Student: The target is peptide methionine sulfoxide reductase from Paracoccaceae, or possibly one domain of it. Its sequence: MTDLFRAALDAIPESYSEGIFEGRRYRIEKAVLAEDRSVKLVARELGGRDYVSLNHYRLARGDQLRPCEMLEAKVRAFVIGVKPIEV

The binder is a nanobody with this starting sequence: ELQLVESGGGLVQAGGSLTVSCAASGFTFSYYVMGWSRQAPGKERELVAYILIMGYTNYEDTVKGRFTISRDNAKNTLYLQMNSLKPEDTAMYYCARFSLDTAEPDYWGQGTQVTVSG

Folding the sequences together gives this model.
């Protein structure tokens, strides 16, 4: 069974998308790099100051989540809880 | 106040089909990843399937192709359709809500018993 965080991250559209998290609207940029072994995601609140930033590495010995100067729990909650908006 | 109530369990012959349901209340159902776990006698509880907020699904390998998880956000209800049932599917089946913080189940129902004979 695929790890739940990995599945949620994969479900976020590549390139630009938008989503709602905790009642706030975010612009999301997701880049898949290094032949699918590295994912970078940045989300910025529209009309506010919040942001989420992470790298996710898919290594031979296992996946690694690297939050960018924020708590891992914040990053996990965003990725799992964001509701994508149809554009 | 938060409640997860499973139903639809019963006795079924091997090769048969059964649908279990979970009625959710006390939280905004559509905002959460939901799943089904099961526990056979003398064994640890194991995750069977989950369904993402967008509706994408994932399954434990031994049930893939036989079980289908689905959700109806308008009815606050989670479903598990079980086909081609085997005696090893015999277990108590629990509805689970996933924590947004840990990505692990944080609330469970009381369960519904599924017994597969033959």
């Amino acid at each position: 069974m695929t790890d739940l965080f990995r599945a949620a991250l994969d479900a976020i559209p590549e390139s630009y998308s938008e989503g709602i998290f905790e009642g706030r609207r975010y612009r999301i940029e997701k880049a898949v790099l290094a032949e699918d072994r590295s994912v970078k995601l940045v989300a910025r609140e529209l009309g506010g100051r919040d942001y989420v930033s992470l790298n996710h590495y898919r290594l031979a010995r296992g996946d690694q989540l690297r939050p960018c100067e924020m708590l891992e729990a914040k990053v996990r909650a965003f990725v799992i809880g964001v509701k994508p908006i149809e554009v | 106040e938060l409640q997860l109530v499973e139903s639809g369990g019963g006795l079924v012959q091997a090769g048969g089909s059964l649908t279990v349901s979970c009625a959710a209340s006390g939280f905004t159902f559509s905002y959460y990843v939901m799943g089904w776990s099961r526990q056979a006698p003398g064994k640890e509880r194991e995750l069977v399937a989950y369904i993402l907020i967008m509706g994408y699904t994932n399954y434990e390998d031994t049930v893939k192709g036989r079980f289908t998880i689905s959700r109806d956000n308008a009815k606050n209800t989670l479903y598990l359709q079980m086909n081609s049932l085997k005696p090893e599917d015999t277990a108590m089946y629990y509805c689970a809500r996933f924590s947004l913080d840990t990505a692990e189940p944080d609330y469970w129902g009381q369960g519904t018993q599924v017994t597969v004979s033959g």

Where does it sit?

Tutor: On a largely nonpolar site formed by the target's N-terminal M1 and T2, helical residues from L4 to A11 and A73 to G81, and loop residues K83 and P84. Numbering is sequential along each chain, without an antibody scheme. All structures and binding effects here are computed, not measured. Each variant is compared with the parent, the best design so far.

Student: Briefly, I53->D and predicted binding?

Tutor: Impairs it greatly. In CDR2, I53 rests against target G81 and K83, while the aspartate variant has no reliable pose. A charge may be hard to accommodate so close to the target's backbone, even with a lysine nearby.

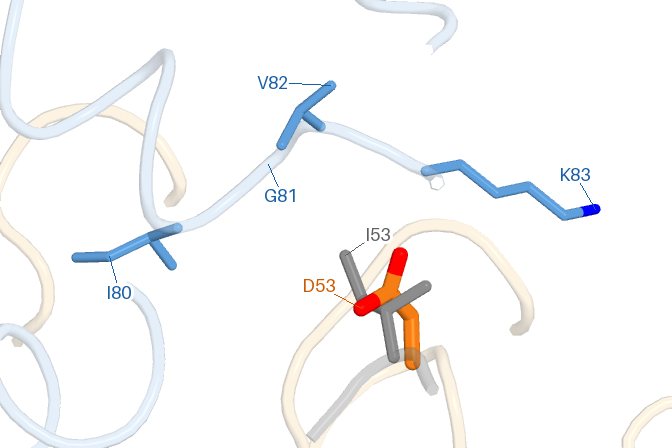
I53->D laid onto the parent's pose, with the old side chain gray, the new one orange, and target I80, G81, V82 and K83 blue. In every panel, a dashed line is a polar contact in that particular model; the text counts only contacts that most of the models share.

Student: Is the Y56->R variant predicted to be a stronger binder than the parent, or a weaker one?

Tutor: A weaker one. Y56 in CDR2 covers target A11, and with arginine the placement becomes uncertain. An aromatic ring probably suits that methyl group better than a flexible, charged chain.

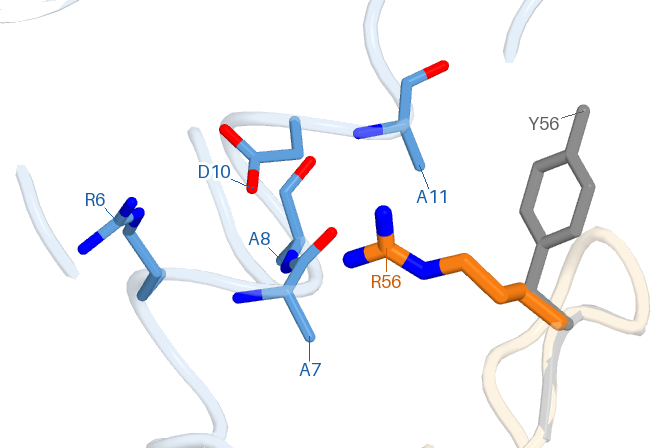
Y56->R laid onto the parent's pose, near target A7, D10 and A11.

Student: Is modelled binding better after F98->L, or not?

Tutor: No, it's worse. F98 in CDR3 meets target L4, and the variant finds no dependable pose. Leucine is also hydrophobic, but may fill the space less fully.

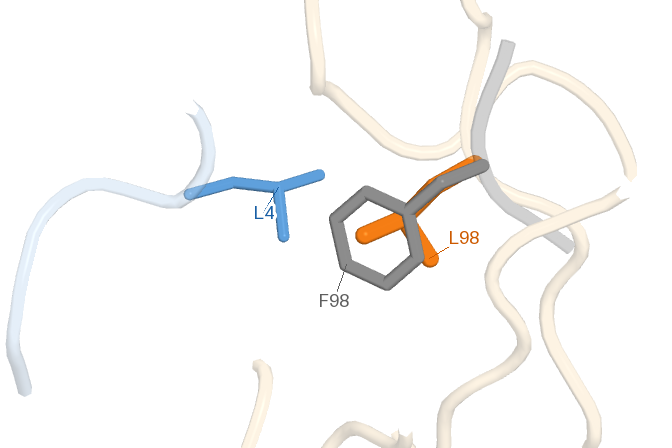
F98->L beside target L4.

Student: Imagine the parent with only I53->T changed. How would its predicted affinity compare?

Tutor: Roughly unchanged, so the parent stays. Threonine keeps target G81, loses K83 and hydrogen bonds to the V82 backbone, while binder L52 shifts from target A7 to A8. The new bond may offset the lost packing.

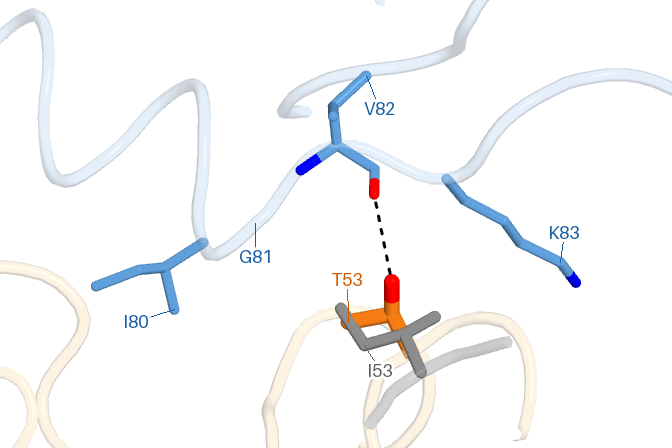
I53->T with target G81, V82 and K83.

Student: If L100->Q were the only difference, would predicted binding remain the same?

Tutor: No, it would decrease. L100 in CDR3 lies against target A77 and I80, with a backbone hydrogen bond to A77. Glutamine leaves the pose unsettled, perhaps because its amide suits this nonpolar patch poorly.

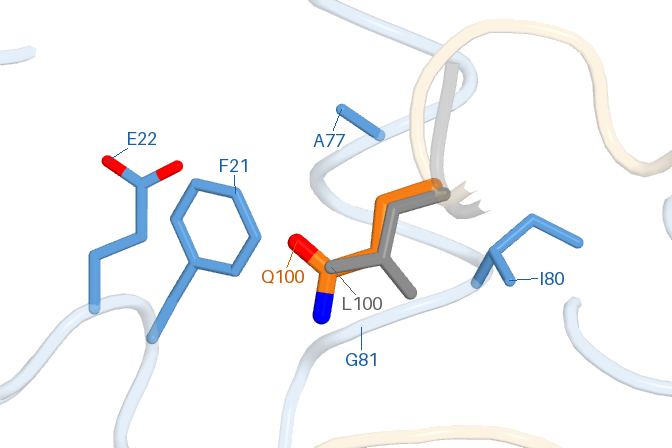
L100->Q with target F21, A77, I80 and G81.

Student: What does N58->G do to predicted binding?

Tutor: Impairs it. N58 in CDR2 touches target T2 and hydrogen bonds with it, including to its backbone. Glycine has no side chain to do this, which may explain why no clear pose emerges.

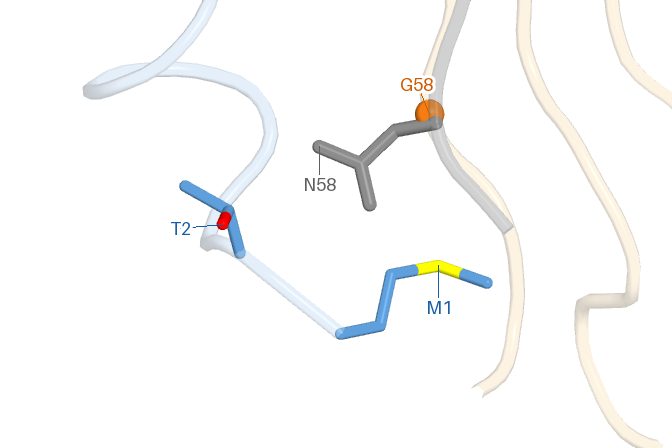
N58->G beside target M1 and T2.

Student: Should we expect a stronger or weaker binder from Y50->M?

Tutor: A far weaker one, by prediction. Y50 in CDR2 spans target M1, L4 and A7 and hydrogen bonds to the T2 backbone. Methionine offers neither ring nor hydroxyl, and the variant cannot be placed reliably.

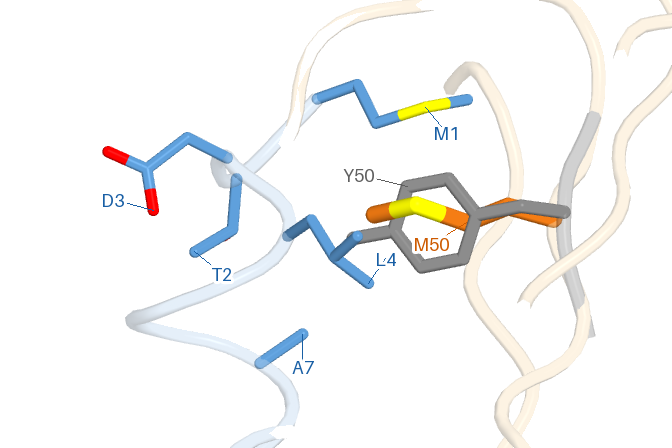
Y50->M among target M1, T2, L4 and A7.

Student: Is computed binding better after M54->D?

Tutor: No, it's much worse. M54 in CDR2 leans on target P84, whereas aspartate yields no trustworthy pose. A carboxylate would probably shed water there without gaining a polar partner.

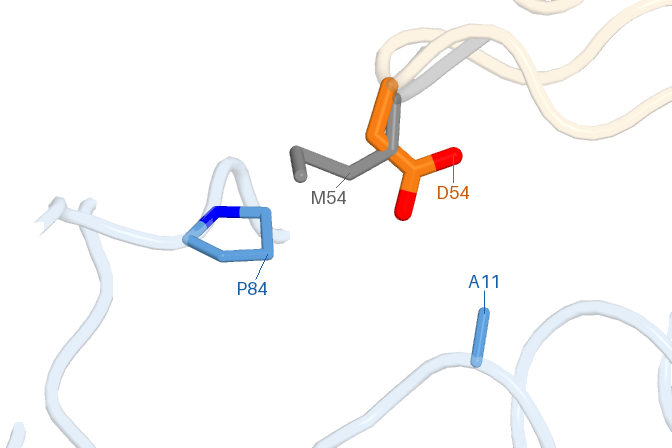
M54->D laid onto the parent's pose, near target A11 and P84.

Student: Picture a version differing only by N58->D. How does its modelled affinity compare?

Tutor: It is comparable, and the mutation is not kept. Aspartate preserves the hydrogen bonding to target T2 and packs against M1 instead of T2. Binder L52 adds target L4 and A8, and binder Y56 moves from target A11 to A7. The preserved bonding seems sufficient.

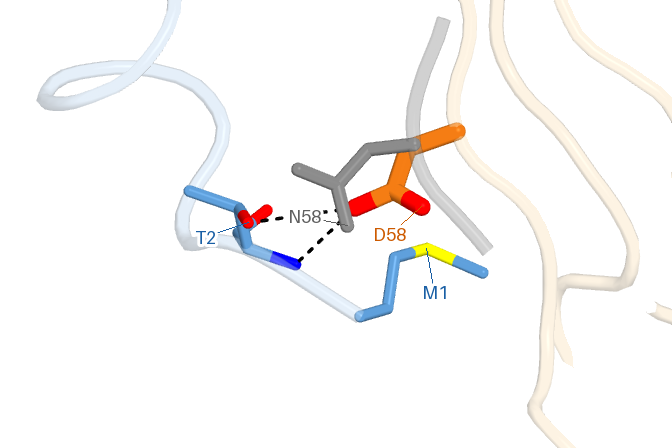
N58->D beside target M1 and T2.

Student: With A103->L alone, would predicted binding stay the same?

Tutor: No, it would fall sharply. A103 in CDR3 only grazes target L4 and I80, and leucine gives no convincing pose. There may be room for just a small side chain.

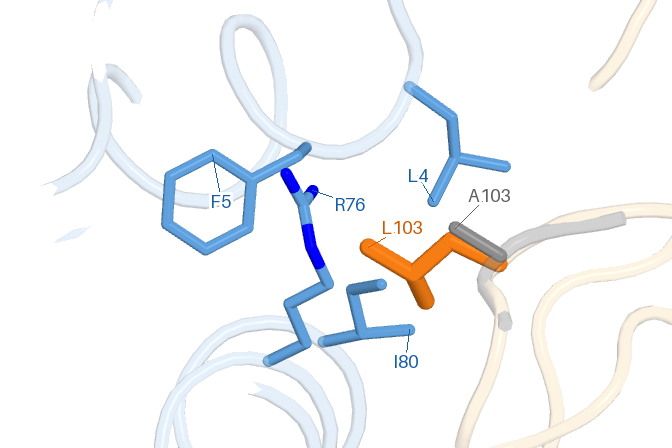
A103->L laid onto the parent's pose, near target L4, F5, R76 and I80.

Student: In short, L100->F and modelled binding?

Tutor: No real effect, so leucine stays. Phenylalanine keeps target A77 and I80 and reaches G81, but the backbone hydrogen bond goes. Binder Y31 and L52 also gain contact with target K83 and A8, respectively. The gains and the loss plausibly balance.

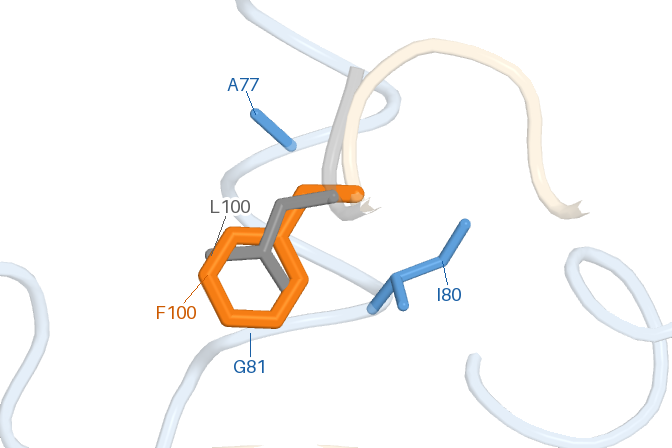
L100->F with target A77, I80 and G81.

Student: Which describes Y31->D in the predictions, stronger or weaker?

Tutor: Stronger. Y31 in CDR1 has no steady target contact, whereas aspartate forms a salt bridge with target K83. Binder S30 also hydrogen bonds to that lysine, and binder L100 reaches target G81. Charge pairing likely drives the gain, and this variant becomes the parent.

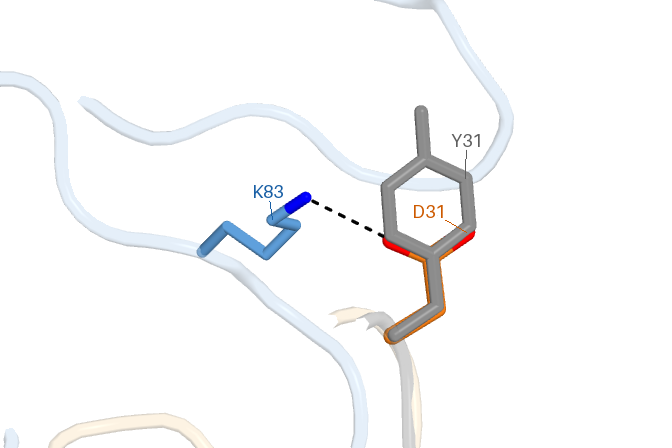
Y31->D beside target K83.

Student: On this parent, is predicted binding better after Y50->M, or not?

Tutor: It's far worse. Y50 still holds target M1, L4, A7 and the T2 backbone, and methionine again leaves no reliable pose. The salt bridge apparently cannot compensate.

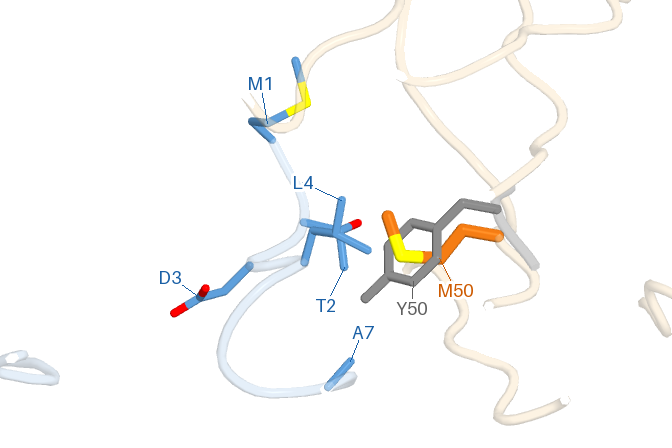
Y50->M with target M1, T2, L4 and A7.

Student: Suppose only N58->S changes. How would expected affinity compare?

Tutor: It is predicted to be higher, and S58 is carried forward alongside D31. Serine keeps the bond to the target's T2 backbone but drops asparagine's other bond to T2. Binder L52 gains target L4, binder Y56 trades target A11 for A7, and binder M54 loses target P84. A shorter side chain may let CDR2 settle differently, though these mixed changes don't clearly explain the gain.

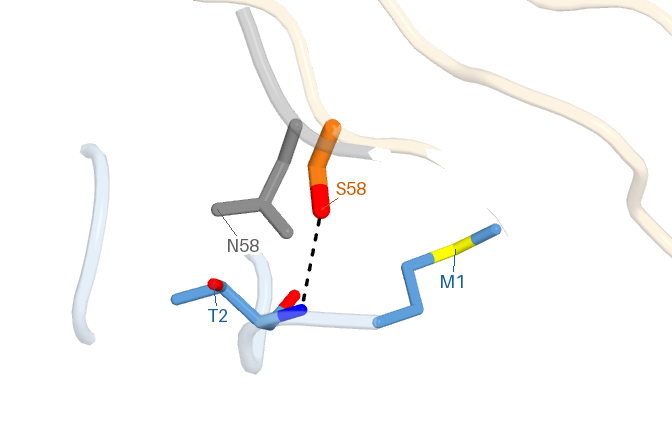
N58->S beside target M1 and T2.

Student: If D101->E were the only difference, would computed binding remain the same?

Tutor: No, it would increase, so E101 joins the parent. D101 in CDR3 merely brushes target A73, R76 and A77, while glutamate packs against A73. Its extra reach probably helps; no salt bridge with target R76 appears.

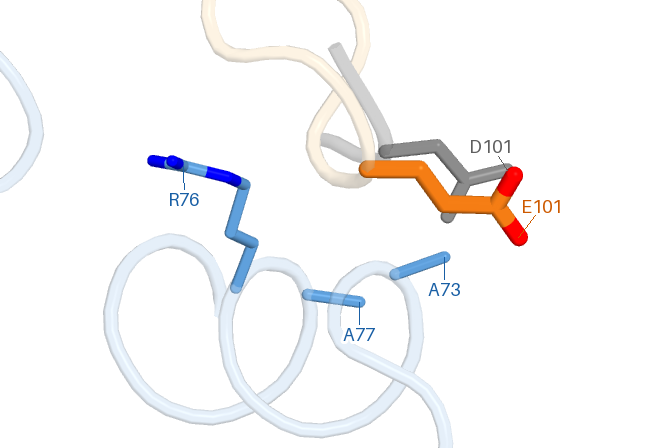
D101->E with target A73, R76 and A77.

Student: Briefly, Y50->I and predicted binding?

Tutor: Impairs it severely. The parent's tyrosine contacts target M1 and L4 and bonds to the T2 backbone, while the variant has no settled pose. As with methionine, hydrophobicity alone seems insufficient.

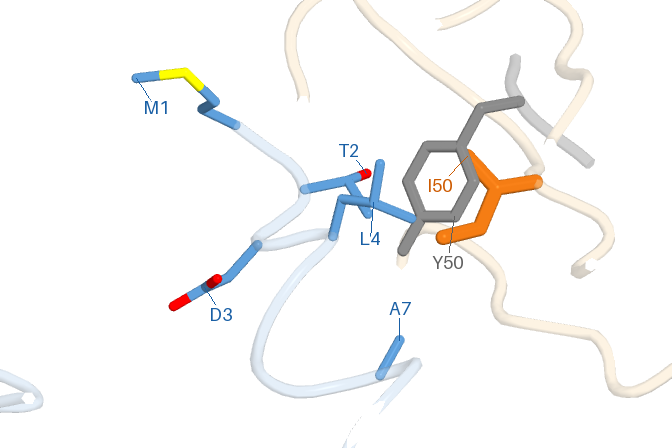
Y50->I among target M1, T2, L4 and A7.

Student: Is L100->I modelled as a stronger binder or a weaker one?

Tutor: A much weaker one. Isoleucine still touches target A77 but loses I80, G81 and the backbone hydrogen bond. Binder Y56 also loses its bond to target T2, and binder E101 its contact with target A73. Phenylalanine gives up the backbone bond at little cost, so the likelier problem is shape: branching next to the backbone may spoil the packing.

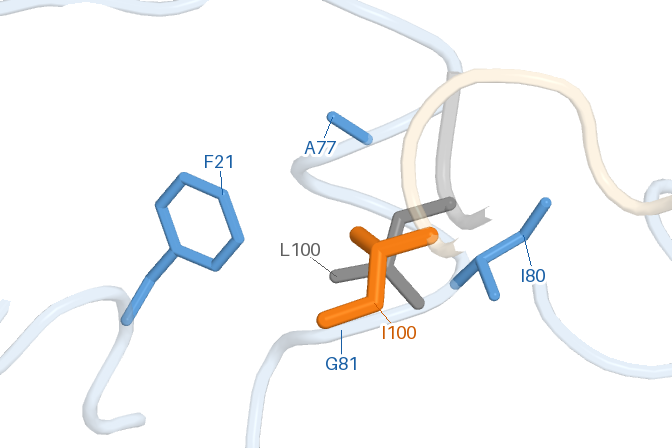
L100->I with target F21, A77, I80 and G81.

Student: Is predicted binding better after S58->G, or not?

Tutor: No, it's far worse. The hydrogen bond to the target's T2 backbone disappears, and glycine only skims M1. Binder Y56 loses target T2 and A7 and returns to A11. Asparagine, aspartate and serine all make that backbone bond, suggesting that it steadies this part of CDR2.

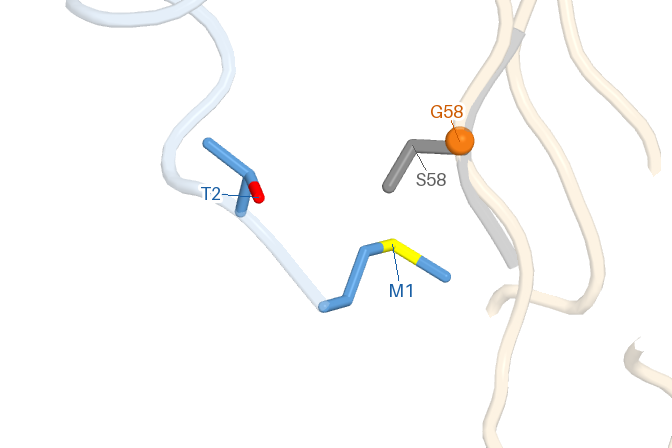
S58->G beside target M1 and T2.

Student: Which design ranks highest overall?

Tutor: The one carrying Y31->D, N58->S and D101->E. It is predicted to bind far better than the start, with a confidently modelled interface. Its sequence: ELQLVESGGGLVQAGGSLTVSCAASGFTFSDYVMGWSRQAPGKERELVAYILIMGYTSYEDTVKGRFTISRDNAKNTLYLQMNSLKPEDTAMYYCARFSLETAEPDYWGQGTQVTVSG

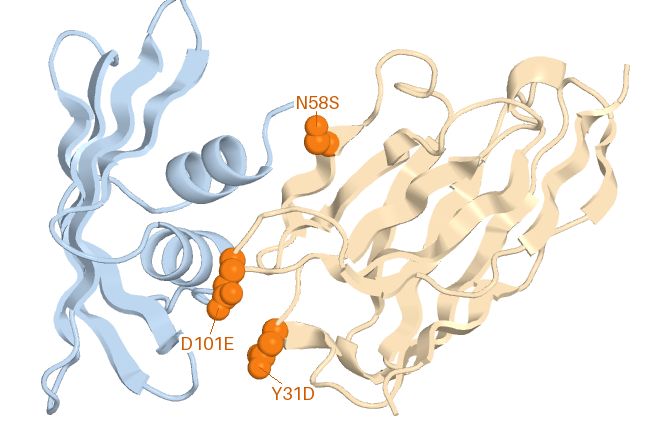
The whole final complex, with the target pale blue, the binder pale orange and the side chains that differ from the start as orange spheres.

Student: What does this target want from a binder?

Tutor: Around the target's N-terminus and L4, the predictions favor aromatic binder residues Y50, Y56 and F98, supported by nonpolar V33, L47 and L52. Binder position 58 should hydrogen bond to the target's T2 backbone, with serine the best of those tried.

Across the rest of the site, they favor binder D31 pairing with target K83, binder E101 reaching target A73, and binder M54 against target P84. Position 100 takes leucine or phenylalanine over target A77 and I80, and position 53 takes isoleucine or threonine.

They disfavor aspartate at binder positions 53 and 54, methionine or isoleucine at 50, arginine at 56, glycine at 58, leucine at 98 or 103, and glutamine or isoleucine at 100.